The target is the C-terminal cupin domain of a type II phosphomannose isomerase from a Candidatus Woesearchaeota archaeon.

Target sequence: MKNQDFYSEKRPWGGYTLFADNEQCSVKILEVSGQLSLQSHNYREESWYVVSGKVEVLLGPVFADLDEIKKNLETVELNVGENIFIPVKHIHTMKNLGEKSALILEVSKGEYKEDDIIRYEDIYGRVK

Starting minibinder sequence: REYFDEEDFEELEERMPKLAKIFKKVIEELDEEDREEVLKALKSVVEFVLKAGEEEEREEERQ

Predicted complex (target, then binder):
Amino acid sequence: MKNQDFYSEKRPWGGYTLFADNEQCSVKILEVSGQLSLQSHNYREESWYVVSGKVEVLLGPVFADLDEIKKNLETVELNVGENIFIPVKHIHTMKNLGEKSALILEVSKGEYKEDDIIRYEDIYGRVK
Amino acid sequence: REYFDEEDFEELEERMPKLAKIFKKVIEELDEEDREEVLKALKSVVEFVLKAGEEEEREEERQ
């Protein structure tokens, strides 16, 4: 009989539960209590959909200069039932705006490769 | 049934059109084997989303 419990992990910003993971796609639900690191993906694109709670998303194109990145980041507030698409080579993060953790569906599609994820030295004073 | 079929997708489109759009795009681009895995996950995800909505309603009523 199959175990219906899904794999989950804790992270400094909260955690996630993994519902599907293969070489081309992942499906997770993120529990966001804090703020994710600022990252971009070279080969994967993502969609974030708000299951519950409220988040602020920062999104913008990649630039070599950090000051240029900051100038071009857009801020988007997402409420339940809203979504945002994150193209490849776009810098993104989100943070919880509510008192309770937000639940976010993340659907990622693209190739897994060694240099897919780039994490930016923390412009909020943290390294992830 | 362990996976999300065409009738389930039609219902999802009516109830949560943005969620349905996300999954349809991904599923159309996957190989058949990977698609099956995602369809099974989608069933669980939809159940999770619906349960989370019910919990929010109950919490508001208790305040």

Nothing here comes from experiment: every structure and every effect on binding is a prediction.

The first mutant, V45→W/F48→L, is expected to be a much weaker binder than the starting design, which stays on as the parent sequence. Both positions lie in binder helix 3, where V45 rests against target F19 and L105, and F48 meets a hydrophobic patch formed by target I29, V51 and L103. The mutant cannot be placed reliably on the target. Tryptophan may crowd one site while leucine underfills the other, but their effects cannot be separated.

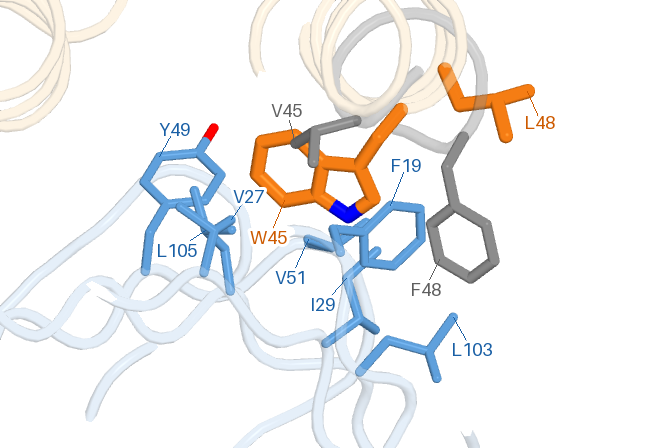
V45→W/F48→L near target F19, I29, V51, L103 and L105, with old side chains in gray, new ones in orange and target residues in blue. The close-ups each come from a single predicted structure, whose polar contacts are dashed; the text follows the consensus of the predictions, so the two can differ.

K18→R/F48→H is predicted to give a weaker binder. In the parent sequence, K18 of helix 2 lies against target Y49 and N83; where the mutant sits is uncertain. Arginine keeps the positive charge, whereas histidine offers a smaller, more polar ring to a nonpolar patch. Chemistry makes the histidine the likelier cause, though this pair alone cannot show it.

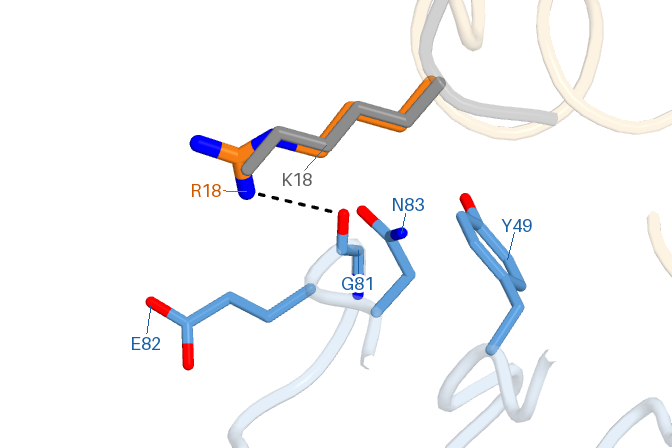
K18→R beside target Y49, G81, E82 and N83.

With A41→Y/F48→V, the expectation is a weaker binder. Binder A41, in helix 3, sits against target F19 and may have little room for a tyrosine ring, while valine has much less reach than phenylalanine toward target I29, V51 and L103. No dependable arrangement emerges for the mutant, so both explanations are inferences.

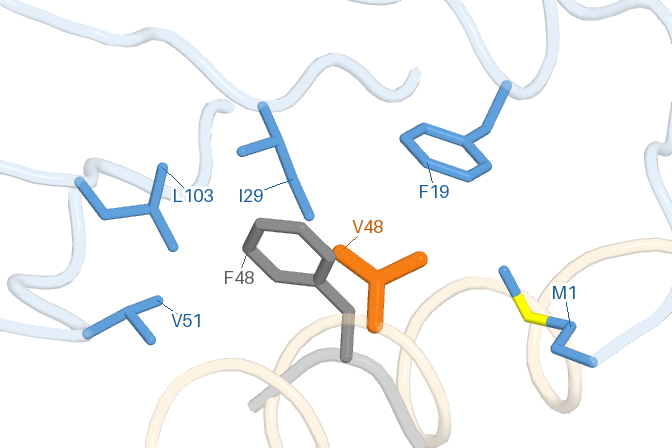
F48→V among target M1, F19, I29, V51 and L103.

The single mutation M16→Y is expected to make a weaker binder. Binder M16 is a loop residue that only grazes target Y49, and the tyrosine's position is unresolved. So slight a contact does not explain the loss.

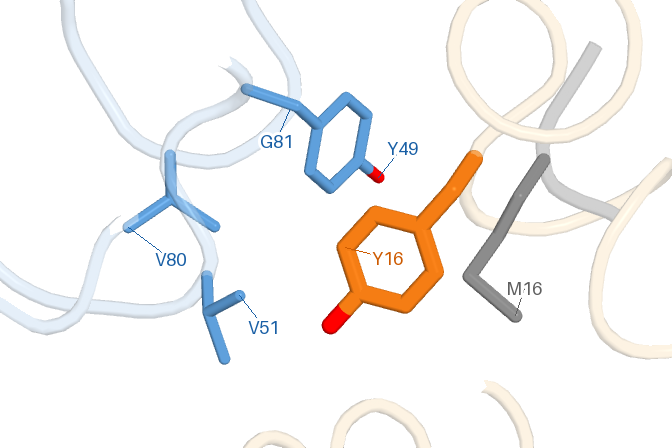
M16→Y, overlaid on the parent sequence's pose, near target Y49, V51, V80 and G81.

V45→L is modelled as a weaker binder. The parent valine contacts target F19 and L105, and with leucine the complex is no longer well defined. Leucine is also hydrophobic, but it is longer and branches farther from the backbone. Together with the earlier tryptophan mutant, this suggests that the site suits a compact side chain.

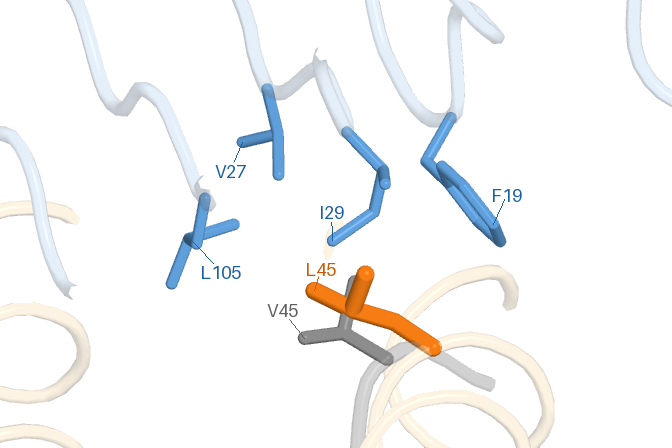
V45→L facing target F19, V27, I29 and L105.

For L19→A, a weaker binder is predicted. L19 extends from binder helix 2 to the ring of target Y49. The mutant's contacts are uncertain, but a lone methyl group would probably leave some of that aromatic surface uncovered.

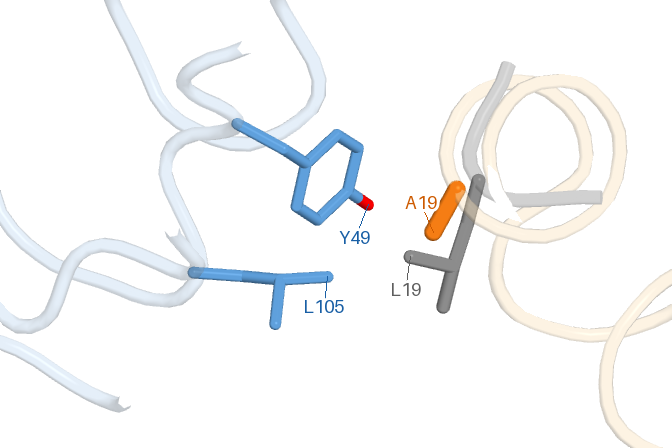
L19→A next to target Y49 and L105.

The E29→T mutant is expected to be a weaker binder. E29, in the loop between binder helices 2 and 3, has mixed surroundings: it leans on target K109 and forms a salt bridge with it, yet lies near the like charge of target E45. Threonine would remove both the attraction and the repulsion. It may offer nothing to replace the hold on K109, although there is no trustworthy structure to confirm this.

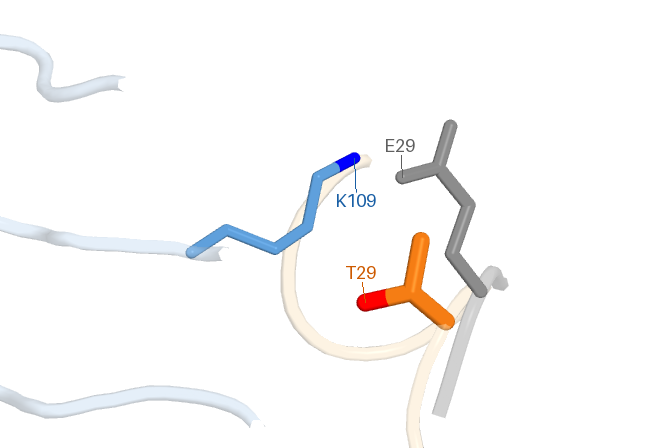
E29→T beside target K109.

K18→M yields what is predicted to be a weaker binder. Methionine resembles the nonpolar stem of the lysine that touches target Y49 and N83, but lacks its charged tip, and the mutant finds no clear seat on the target. A charged or polar end may be useful at this position.

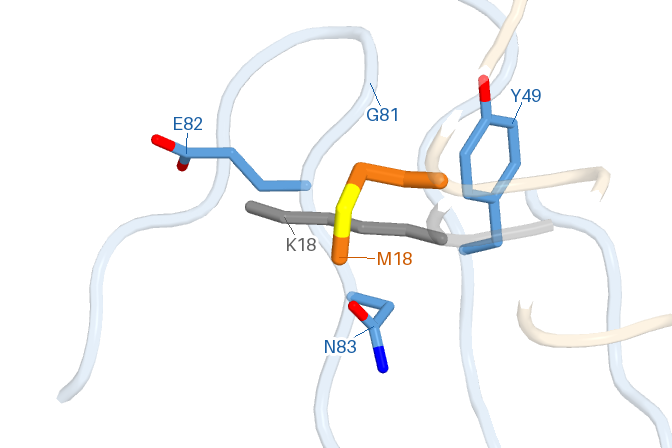
K18→M with target Y49, G81, E82 and N83.

Combining L30→K/D34→T is expected to produce a weaker binder. In the parent sequence, loop residue L30 contacts target C25, and D34 of helix 3 contacts target N22. Lysine puts a charge at a nonpolar contact, and the branched threonine is often a poor fit for a helix. Either could matter, and the mutant's placement is too doubtful to decide between them.

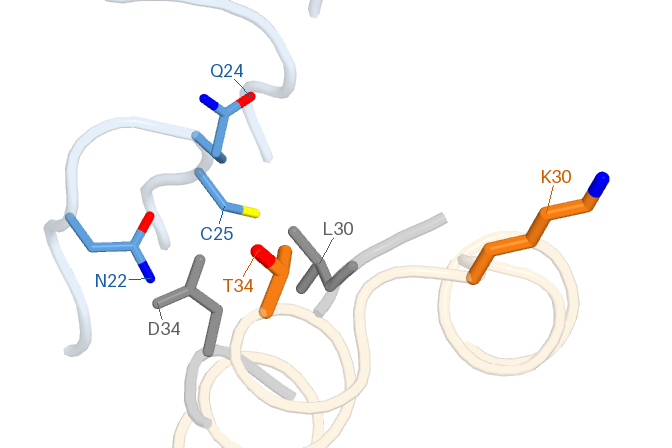
L30→K/D34→T near target N22, Q24 and C25.

E37→D is expected to be a stronger binder, and it becomes the parent sequence. The glutamate in binder helix 3 lay against target A20 and hydrogen-bonded to target N22 and the backbone of target D21. The shorter aspartate only brushes A20 and N22, while farther along the helix binder F48 gains contact with target F19. The helix may settle a little differently, but the local contacts, which diminish, do not account for the gain.

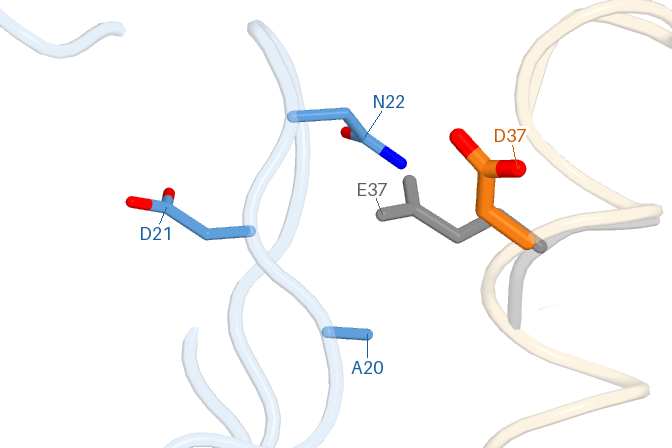
E37→D alongside target A20, D21 and N22.

On this new parent sequence, I22→L is predicted to be a much weaker binder. I22 reaches from binder helix 2 into a site lined by target S47, Y49, N83 and V107, and no convincing complex forms with leucine. The two side chains are isomers, so the result points to shape: the position of isoleucine's branch probably matters to the fit.

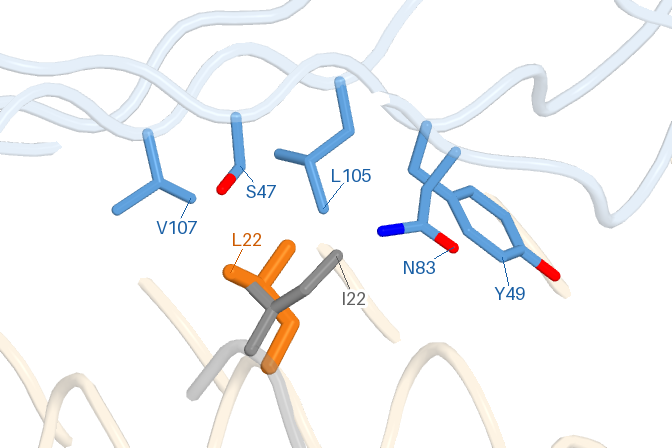
I22→L among target S47, Y49, N83, L105 and V107.

S44→K is expected to make a far weaker binder. The lysine, in binder helix 3, touches target F6 and F19 just as the serine did, but binder F23 in the neighbouring helix loses contact with target V27 and V107. A long, charged side chain beside these aromatic rings may shift the way the binder sits. A mutation can thus keep its own partners and still disturb the interface elsewhere.

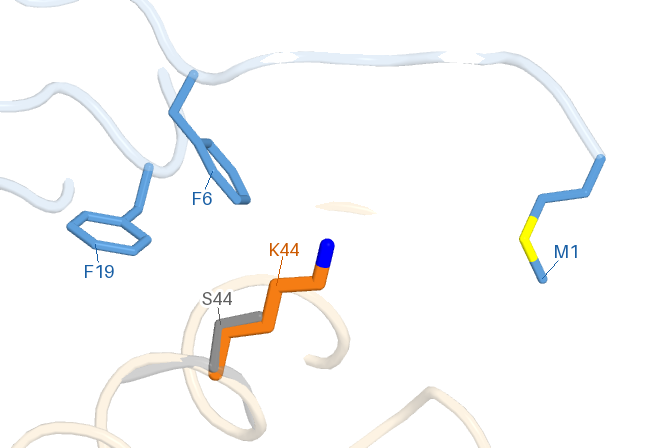
S44→K against target M1, F6 and F19.

The prediction for D31→S/D34→R is a weaker binder. At binder loop position 31, serine keeps the hydrogen bond to target Q24 and adds one through the backbone. R34 gives up the aspartate's hydrogen bond to Q24, but stretches along target N22, E23 and Q24 and forms a salt bridge with E23. Meanwhile, binder E33 comes near the like charge of target E23, binder L19 loses target L105, and binder F23 loses target V27 and V107. The new polar contacts seem not to repay the repulsion and the lost hydrophobic packing.

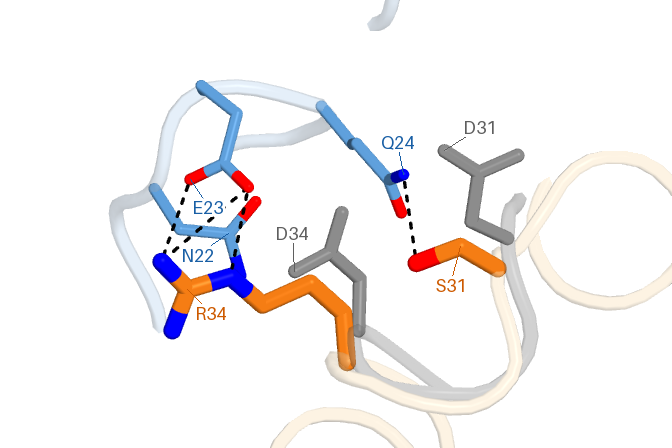
D31→S/D34→R near target N22, E23 and Q24.

L19→M/I22→T is modelled as a much weaker binder. In the parent sequence, L19 touches target Y49 and L105, and I22 fills the adjacent site between target Y49 and V107. The mutant has no reliable bound position. Threonine keeps isoleucine's branch but is smaller and polar, which plausibly suits that site poorly; the more flexible methionine may also contribute.

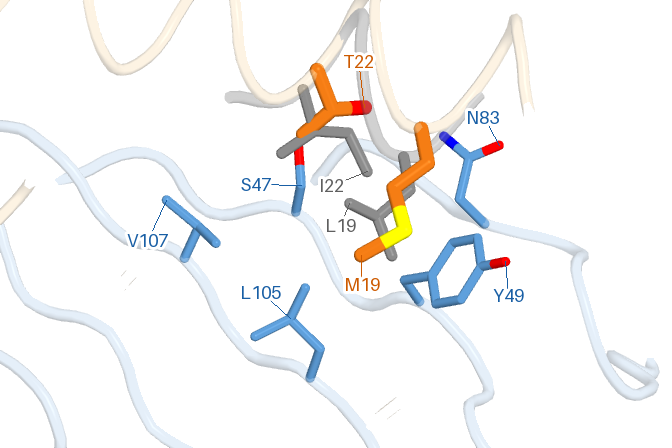
L19→M/I22→T, overlaid on the parent sequence's pose, with target S47, Y49, N83, L105 and V107.

V26→L/D34→N is expected to be a stronger binder, and both mutations join E37→D in the parent sequence. In binder helix 2, V26 touched target C25 and V107, whereas the longer leucine touches V107 and reaches target K109. Binder N34 keeps the aspartate's contact with target N22 and hydrogen bond to target Q24, and adds packing against Q24 and a backbone hydrogen bond to N22. Nearby, binder D31 engages Q24 more closely and binder D37 gains a hydrogen bond to N22, although binder L19 and V45 lose target L105 and binder V38 loosens from target C25. A neutral amide may suit this acidic stretch of the target better than a carboxylate does, but neither mutation can be credited alone.

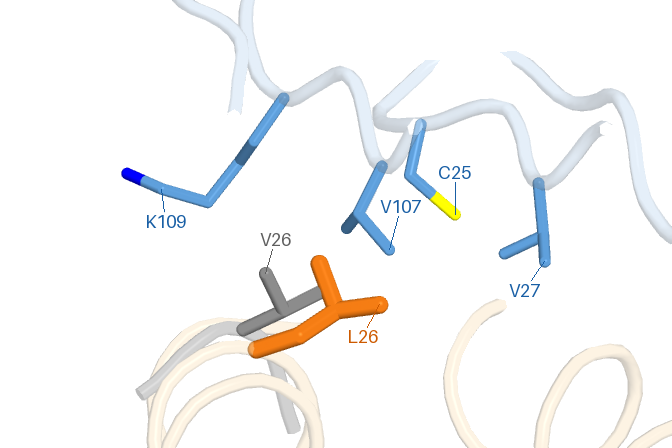
V26→L beside target C25, V27, V107 and K109.

K18→R by itself is expected to be about as strong a binder as the parent sequence, and it is not kept. Here the binder's lysine only skims target Y49, G81, E82 and N83, while arginine lies against Y49. This tolerance fits a preference for a charged tip. It also suggests that histidine caused the loss in K18→R/F48→H, though the parent sequence has changed since then.

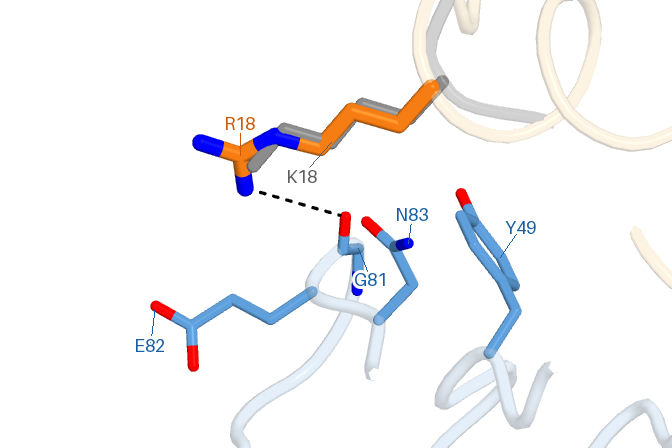
K18→R near target Y49, G81, E82 and N83.

With V38→I/E56→D, the binder is predicted to be neither stronger nor weaker, so the parent sequence stands. Both positions are in binder helix 3. Isoleucine makes firmer contact with target C25, which valine hardly reached. D56 replaces the glutamate's packing against target S52 with a hydrogen bond and adds a salt bridge to target K100. These additions bring no evident net benefit, perhaps in part because polar groups at an interface's edge interact nearly as well with water.

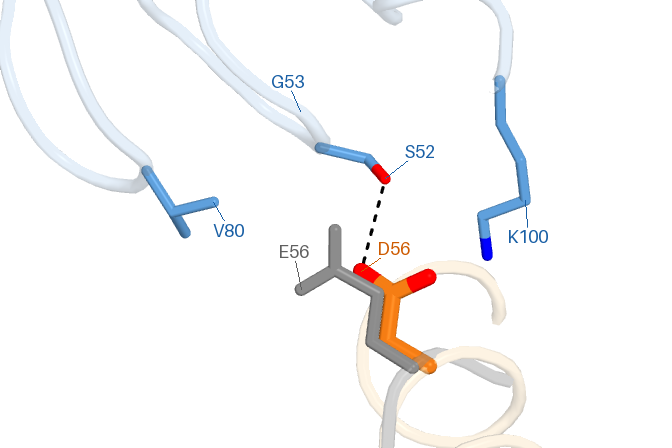
E56→D with target S52, G53, V80 and K100.

I22→N/E56→Y is expected to give a far weaker binder. Asparagine keeps contact with target Y49 but loses target S47, N83 and V107, and the tyrosine leaves target S52 without finding a stable partner. Binder E29 also moves away from target E45 and loses its packing against target K109. New contacts from binder M16 to target V51, and from binder L19 and V45 to target L105, do not compensate. The mutations are not separated, but the result agrees with the large loss in every other mutant lacking I22.

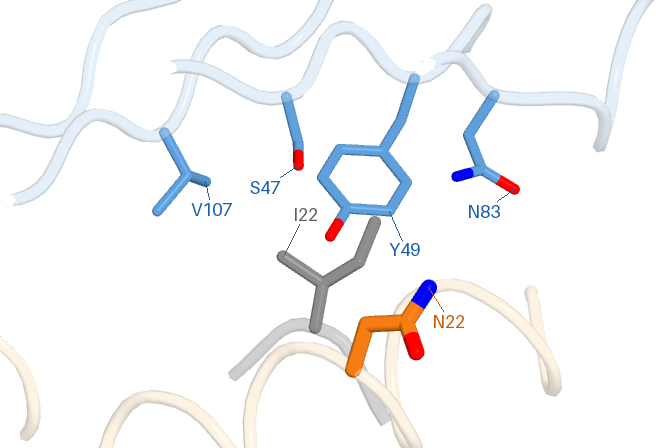
I22→N among target S47, Y49, N83 and V107.

E29→G/D37→E is expected to be a stronger binder, and both mutations are kept. Glycine gives up the salt bridge to target K109 and only grazes target Q24, but it removes the like charge near target E45. Binder K25, L26 and E28 now make backbone hydrogen bonds to K109, plausibly because glycine lets the loop bend in a way that threonine could not. The restored E37 keeps a hydrogen bond to target N22 and regains target A20 and the backbone of target D21. In exchange, binder F23 loses target V27 and V107, and L26 no longer packs against K109. Since aspartate was earlier favored at position 37, either the glycine outweighs the reversal or the preference there depends on its surroundings.

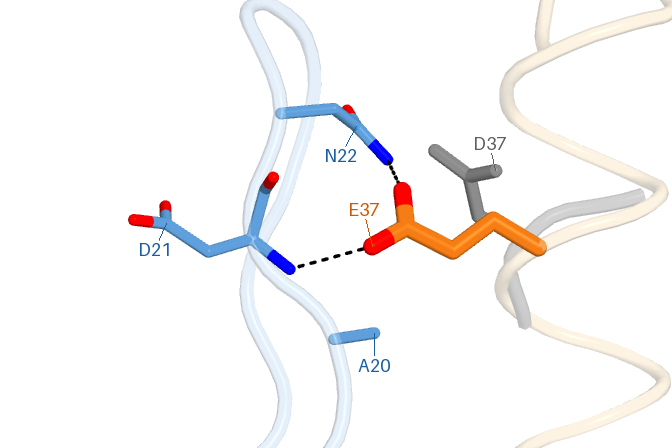
D37→E alongside target A20, D21 and N22.

This last mutant is the best design overall. It differs from the start by V26→L/E29→G/D34→N and is expected to be a much stronger binder, with a confidently modelled interface.

Final sequence: REYFDEEDFEELEERMPKLAKIFKKLIEGLDEENREEVLKALKSVVEFVLKAGEEEEREEERQ

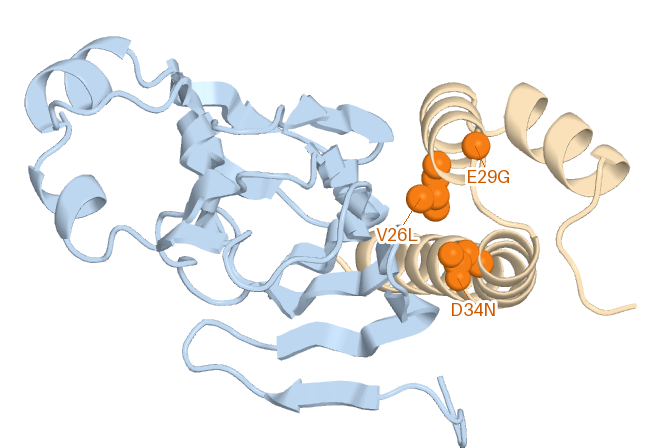
The whole final complex, with the target in pale blue, the binder in pale orange and the side chains changed by V26→L/E29→G/D34→N as orange spheres.

The predictions favor a binder that lays closely fitted nonpolar side chains from two helices across the target's strands. In helix 2, position 22 calls for isoleucine against target S47, Y49, N83 and V107, supported by binder L19 on target Y49, F23 on target L105, and L26 on target C25 and V107. In helix 3, compact residues at 41, 44 and 45 suit the surface around target F19, and phenylalanine at 48 covers target I29, V51 and L103, although positions 41 and 48 are changed only in paired mutants.

Around that core, the favored combination has glycine at binder position 29, with the nearby backbone bonding to target K109, and asparagine at 34 and an acidic residue at 37 hydrogen-bonding to the target stretch from D21 to Q24. Binder position 18 accepts lysine or arginine. The predictions argue against replacing binder I22, even with leucine, and against shrinking L19, enlarging S44 or V45, or placing tyrosine at 16, methionine at 18 or threonine at 29. They also give no reason to pursue an extra salt bridge at the edge when it costs hydrophobic packing in the core.